User: Which surface of the target does this nanobody cover?

Model: A mostly helical patch, with neighbouring loops, on the PX domain of sorting nexin-4 from Komagataella pastoris. The structures are predictions and every binding outcome is computed from them, so nothing here is measured.

User: The target is: VYIRSKVSQPLKESDGQNFYISYLIETETNEPGLAKTKLKVRRRFSDSNFLYNCLANDFPTSIIPPLPNKQRLEYIKGDRFGEYFTTKRSIALNNFLNRISKHPLLKQAKIYHIFLEDSVNW

The starting nanobody, numbered sequentially rather than by an antibody scheme, is: QVQLQESGGGLVQAGGSLRLSCAASERTDSIYLMGWFRQGPGKEREFAAAIYEIGGPTYYADSVKGRFTISRDNDKNTVYLQMNSLKPDDTAVYYCAASTRISPSRATRPDFYDYWGQGTQVTVSS

Predicted complex (target, then binder):
Amino acid sequence: VYIRSKVSQPLKESDGQNFYISYLIETETNEPGLAKTKLKVRRRFSDSNFLYNCLANDFPTSIIPPLPNKQRLEYIKGDRFGEYFTTKRSIALNNFLNRISKHPLLKQAKIYHIFLEDSVNW
Amino acid sequence: QVQLQESGGGLVQAGGSLRLSCAASERTDSIYLMGWFRQGPGKEREFAAAIYEIGGPTYYADSVKGRFTISRDNDKNTVYLQMNSLKPDDTAVYYCAASTRISPSRATRPDFYDYWGQGTQVTVSS
């Protein structure tokens, strides 16, 4: 049983008022809780912060893989949509997701599966 | 369809407390976010508090932070709003609302919520 995710293709998007970066997340899996073996969604980095918080709350005795937050990025100046910033975040998100996939309890979390597969309700 | 039923409203003196309850129908397995909005006399409806069902991030309006606590019963399809240190300005009809979507940035927006209860009156006398 495996889950393998790849984070790529940062894309500048707008919600009508603000700009943000979304990332393509492609996942291959044979995990029984997921509906398909190949999954494709776009997520913001803040969605991963949300996932982290949900895992921490639902699994209080587990060590949740680290995810750099806004406070850890205090030295990034200028274009937050530039290649340096988006590459750094892509790598961090990729490491985060693949560490979750190797954790015996966290890999089964409902919110993690929704994060990887749901393009309709997320 | 999801049906929401509020209870627990009533009359209370300033400084007092009330606990509101919102029960959702048995079709809550698709609901990710539940919250409370309120509408005072002559005012527009405003956000009060919300909680995500999975993982539990909570959100509060600045006007109620520290006084109101939203919580949820893990074994039931029910959310609660504990309202302490009530003020006359808290007088309002309180509406329970639910969303079938996840968006961390939109939890305080009324247009993000798909289902609404009929409301329960809270009156705070001085």

In its CDR3 loop, Thr100 grazes target Asn121. Any binding benefit from valine in its place?

Model: None; it's a predicted liability. Valine keeps that faint contact, so the contacts don't explain the drop.

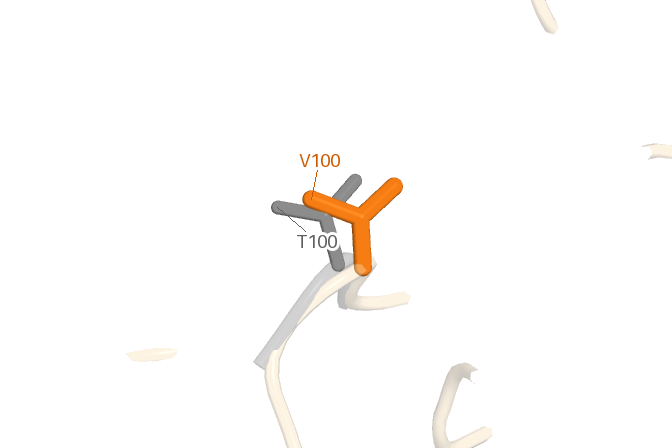
Valine (orange) in place of Thr100 (gray), with no target residue (otherwise blue) near enough to draw. Throughout, dashed lines are the polar contacts of just the one model drawn; the text goes by what most predictions agree on, which may be fewer bonds.

User: Arg101 in CDR3 rests against target Asn121. How does phenylalanine in its place change affinity?

Model: It's predicted to lower it. The ring still meets Asn121, but the binder's CDR2 loses contacts with target Lys110 and Cys54, suggesting a shifted fit.

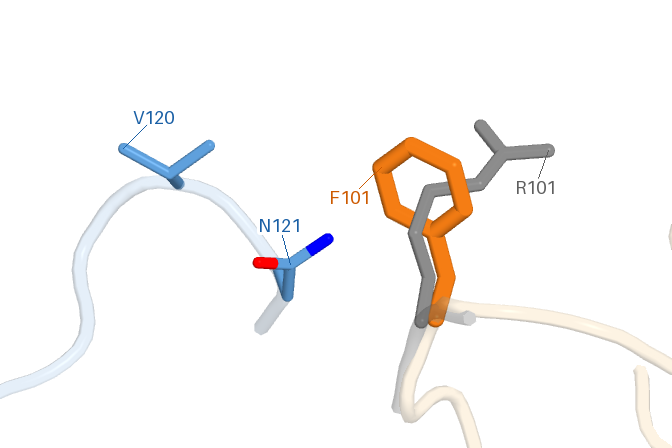
Phenylalanine in place of Arg101, beside target Val120 and Asn121.

User: In CDR1, Tyr32 lies against target Ile114, while Met34 has no stable contact. Do arginine in place of Tyr32 and threonine in place of Met34 improve or spoil binding?

Model: They spoil it in the prediction. Arg32 still reaches Ile114 and Thr34 finds no partner, while binder Ile54 loses target Lys110. Either swap could be responsible.

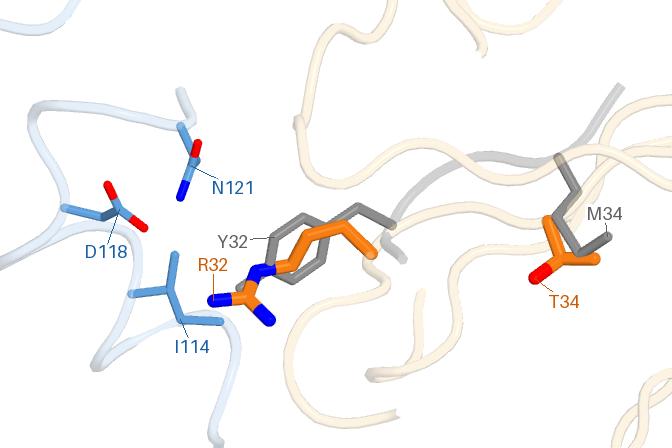
Arginine and threonine in place of Tyr32 and Met34, with target Ile114, Asp118 and Asn121.

User: In CDR2, Gly55's backbone hydrogen-bonds to target Asn57 and Asp58, and Gly56 brushes Asn57. Any benefit from histidine and alanine in their respective places?

Model: No, modelled binding weakens. Ala56 meets target Phe50 and CDR3 gains contacts, but His55 bonds only to Asn57, and binder Pro57 leaves Phe50. Glycine's flexibility may help seat this loop.

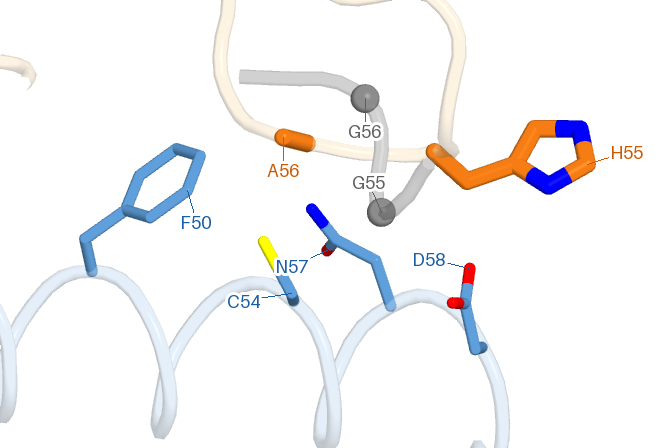
Histidine and alanine in place of Gly55 and Gly56, with target Phe50, Asn57 and Asp58.

User: CDR2's Ile54 touches target Lys110 and Ile111, and Pro57 touches target Phe50 and Cys54. How do threonine in place of Ile54 and alanine in place of Pro57 change affinity?

Model: Predicted affinity falls sharply, and the mutant has no reliable placement. Both swaps remove nonpolar surface, which plausibly loosens the grip on the target's helices.

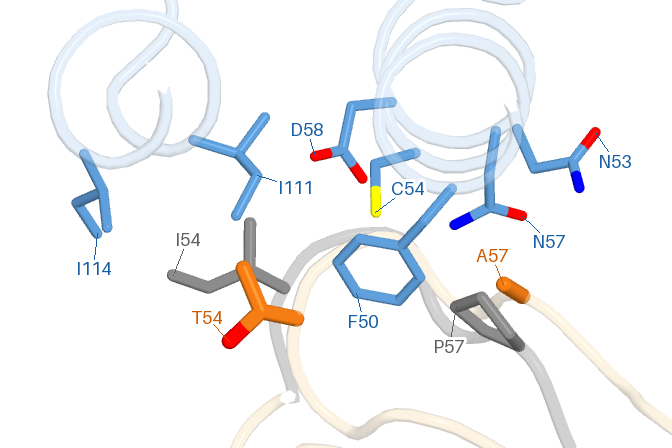
Threonine and alanine in place of Ile54 and Pro57, with target Phe50, Cys54 and Ile111.

User: Binder Tyr32 contacts target Ile114, and CDR2's Tyr59 skims target Phe50. Do leucine in place of Tyr32 and arginine in place of Tyr59 help or hurt?

Model: They're expected to hurt. Leu32 keeps Ile114, Arg59 has no lasting contact, and binder Pro104 gains target Trp122. These changes offer no clear cause.

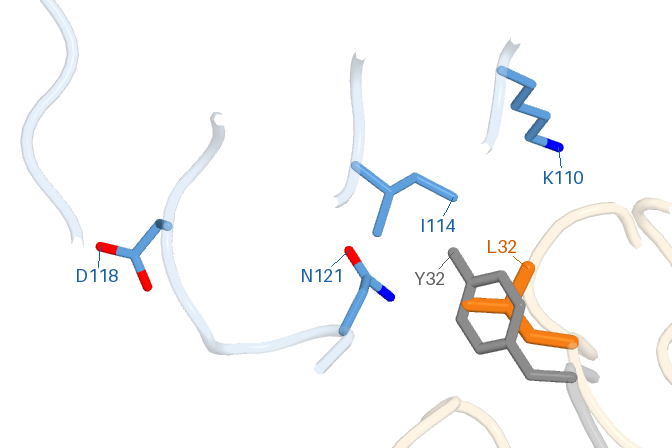
Leucine in place of Tyr32, with target Lys110, Ile114 and Asp118.

User: CDR3's Asp111 has no regular target partner. Any benefit from serine in its place?

Model: No predicted benefit or harm, so the starting design stays. Serine also lacks a partner, and a new salt bridge from binder Arg109 to target Asp15 brings no evident gain.

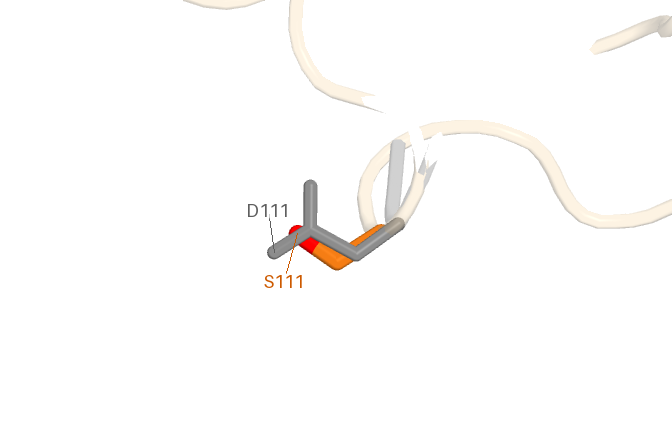
Serine in place of Asp111, with no target residue near enough to draw.

User: How does glutamate in place of Arg101, which leans on target Asn121, change affinity?

Model: It greatly lowers computed affinity, leaving no trustworthy pose. The reversed charge may suit this surface poorly, though phenylalanine's result suggests arginine offers more than avoiding a negative charge.

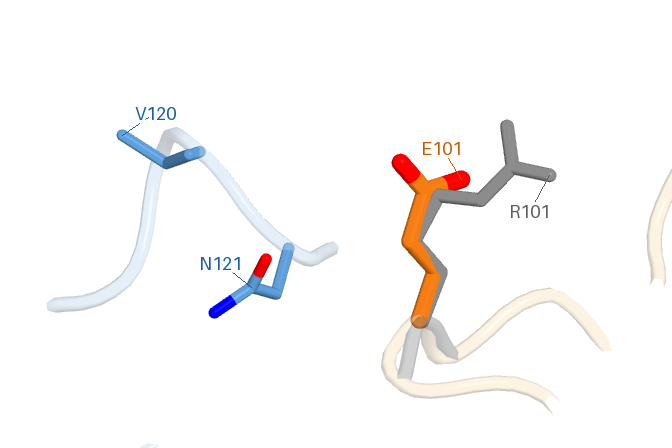
Glutamate in place of Arg101, laid onto the earlier design's pose beside target Val120 and Asn121.

User: Binder Tyr32 sits on target Ile114, and Thr100 grazes target Asn121. Do lysine in place of Tyr32 and valine in place of Thr100 improve or spoil binding?

Model: They improve predicted binding, making this the best design so far. Lys32 leaves Ile114, Val100 still grazes Asn121, and binder Ser103 and Pro104 settle against target Trp122. Since valine alone hurts, lysine seems to make the difference, perhaps by letting CDR3 sit closer.

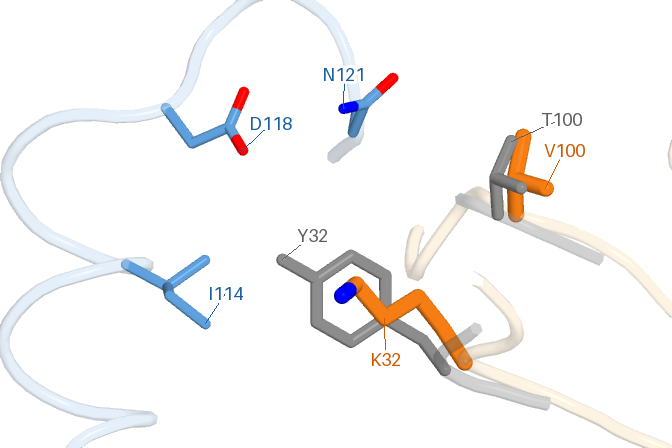
Lysine and valine in place of Tyr32 and Thr100, with target Ile114, Asp118 and Asn121.

User: In that design, Ile54 touches target Lys110 and Ile111, and CDR3's Arg106 just reaches target Asp15. Any benefit from leucine in place of Ile54 and glutamine in place of Arg106?

Model: None; the pair is a predicted liability. Leu54 loses Ile111, Gln106 has no steady partner, and binder Pro57 loses target Cys54. Isoleucine's branching may fit better, but its effect isn't isolated.

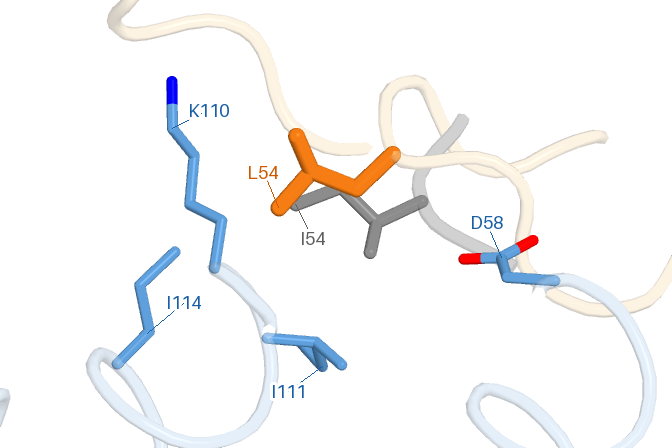
Leucine in place of Ile54, with target Lys110, Ile111 and Ile114.

User: In CDR3, Ser103 lies against target Trp122 and Ser105 hydrogen-bonds to target Arg44. How do aspartate and glycine in their respective places change affinity?

Model: Modelled affinity drops steeply, with no dependable pose. Glycine removes a hydrogen-bonding hydroxyl, and aspartate may bury a charge against the aromatic ring.

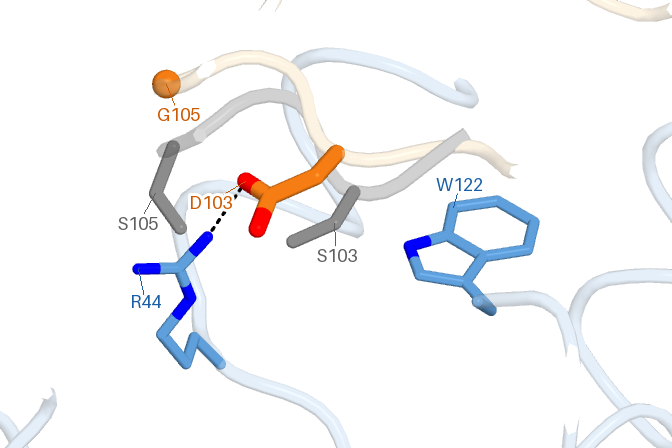
Aspartate and glycine in place of Ser103 and Ser105, with target Arg44 and Trp122.

User: Binder Arg101 and Ser103 meet target Asn121 and Trp122, respectively. Do proline in place of Arg101 and glutamate in place of Ser103 help or hurt?

Model: They badly hurt predicted binding, and no convincing complex forms. Proline could distort CDR3, while glutamate could be repelled by target Asp47.

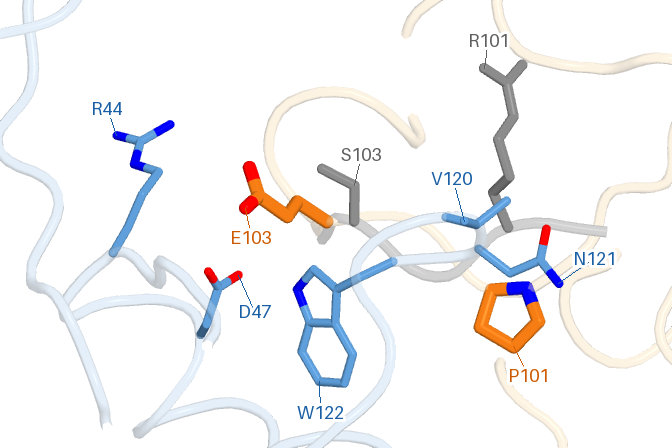
Proline and glutamate in place of Arg101 and Ser103, laid onto the earlier design's pose with target Asp47, Asn121 and Trp122.

User: Any benefit from isoleucine in place of Pro57, which rests on target Phe50 and Cys54?

Model: Yes, a predicted benefit, and it joins the best design so far. Ile57 keeps both contacts and adds target Asn53, while binder Arg109 forms a salt bridge with target Asp15. The larger nonpolar side chain probably covers the helix more fully.

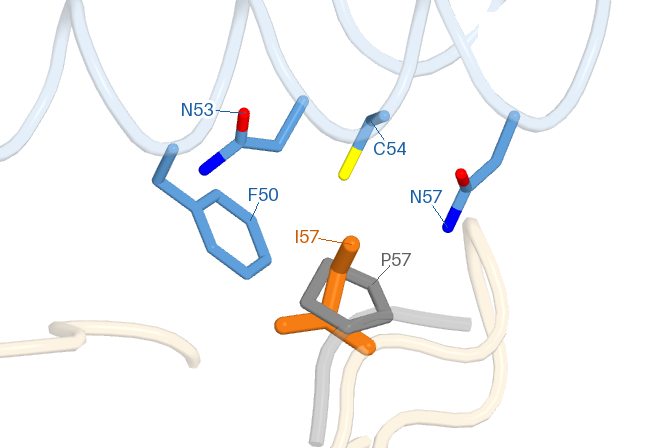
Isoleucine in place of Pro57, with target Phe50, Asn53 and Cys54.

User: Binder Gly55's backbone bonds to target Asn57, and Val100 brushes target Asn121. How does leucine in place of each change affinity?

Model: Expected affinity is far lower, and the mutant can't be placed reliably. Added bulk may crowd either loop.

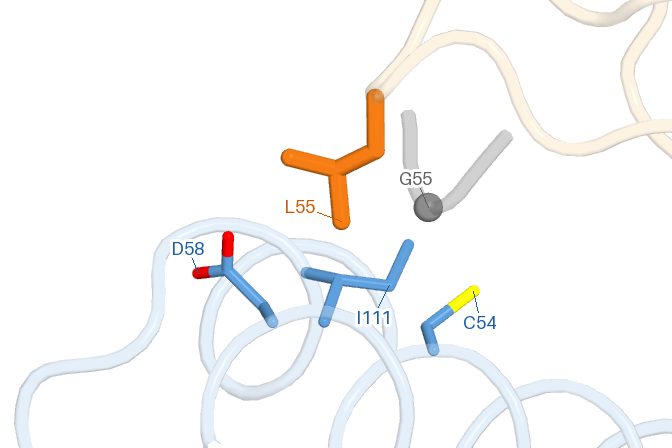
Leucine in place of Gly55, with target Cys54, Asp58 and Ile111.

User: Binder Lys32 has no stable contact, and Ser103 touches target Trp122. Do arginine in place of Lys32 and alanine in place of Ser103 improve or spoil binding?

Model: They improve computed binding, and both carry forward. Ala103 stays on Trp122, where a nonpolar methyl may suit the ring. Arg32 sits near target Lys110, a like charge, which doesn't explain a gain. Neither swap can be credited alone.

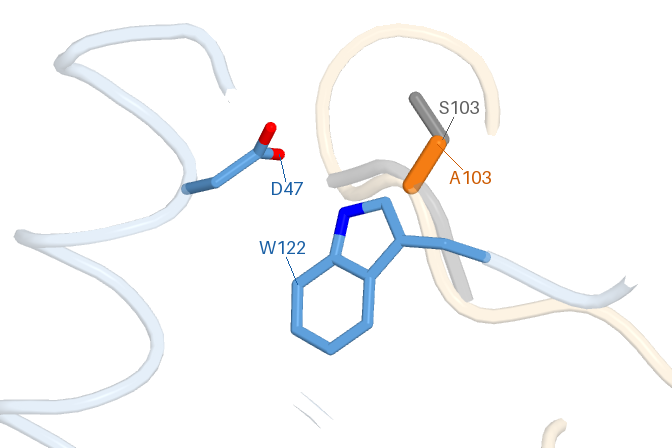
Alanine in place of Ser103, with target Asp47 and Trp122.

User: CDR3's Ile102 touches target Phe50 and Trp122 and shares a backbone hydrogen bond with target Asn121, which binder Val100 grazes. Any benefit from leucine in place of Val100 and tryptophan in place of Ile102?

Model: None; it's a large predicted liability. Leu100 still grazes Asn121, and Trp102 keeps the old contacts and adds target Ile114, but binder Ala103 loses Trp122. The extra bulk may displace the loop despite touching more residues.

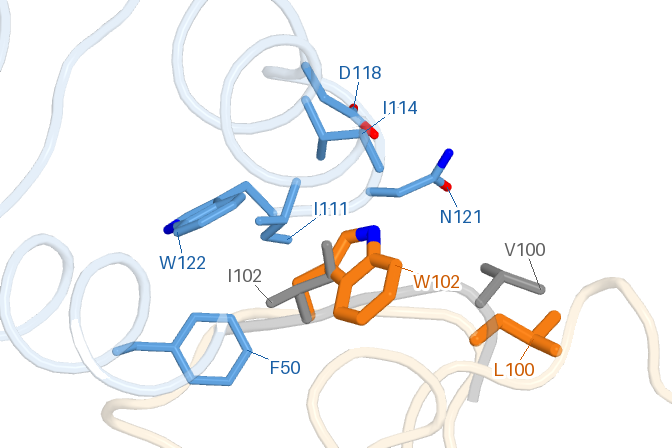
Leucine and tryptophan in place of Val100 and Ile102, with target Phe50, Ile114 and Trp122.

User: CDR3's Pro104 rests on target Phe50, and Ser105 bonds to target Arg44. How do asparagine and methionine in their respective places change affinity?

Model: They're predicted to lower it greatly. Asn104 keeps Phe50 and hydrogen-bonds to target Asp47, and binder Arg32 gains contacts, including a salt bridge with target Asp118. However, Met105 loses Arg44, and binder Ala103 and Arg109 lose target Trp122 and Asp15. Proline's rigidity or serine's hydrogen bond may outweigh the gains.

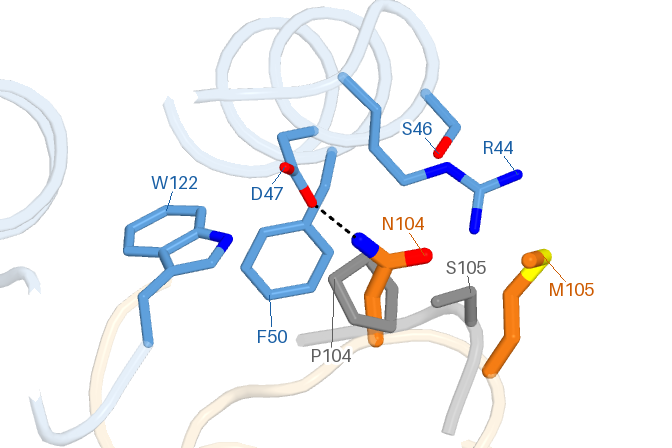
Asparagine and methionine in place of Pro104 and Ser105, with target Arg44, Asp47 and Phe50.

User: Which design is best overall?

Model: The one carrying Arg32, Ile57, Val100 and Ala103. It is predicted to bind far better than the start, with a confidently modelled interface.

Its sequence is: QVQLQESGGGLVQAGGSLRLSCAASERTDSIRLMGWFRQGPGKEREFAAAIYEIGGITYYADSVKGRFTISRDNDKNTVYLQMNSLKPDDTAVYYCAASVRIAPSRATRPDFYDYWGQGTQVTVSS

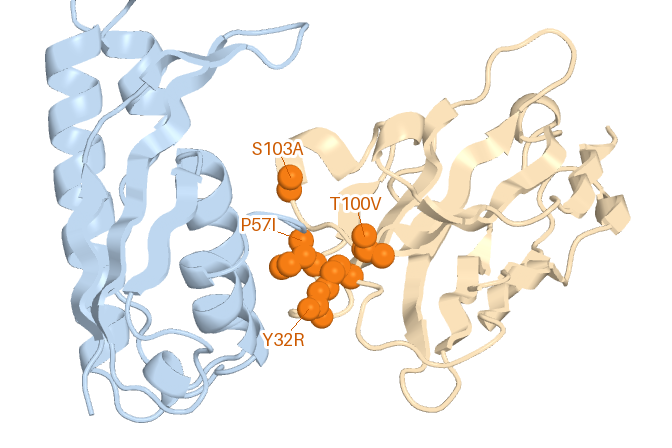
The final complex, with the target pale blue, the binder pale orange and side chains that differ from the start as orange spheres.

User: What does this target want from a binder?

Model: The predictions favor well-fitted nonpolar side chains. Binder Tyr52, Ile57, Ile102 and Pro104 surround target Phe50, binder Ile102 and Ala103 meet target Trp122, and binder Ile54 covers target Lys110 and Ile111.

Around that core, they favor Arg101 against target Asn121, Gly55's backbone bonded to target Asn57, and Ser105 bonded to target Arg44. Binder Glu53 and Arg109 add salt bridges to target Lys110 and Asp15. A positive residue at binder position 32 features in gains, but only alongside certain other swaps.

They disfavor replacing Arg101 with phenylalanine or glutamate. Paired swaps, where blame is less certain, also argue against acidic residues at 103, extra bulk at 55, 100 or 102, and giving up Ile54, Pro104 or Ser105.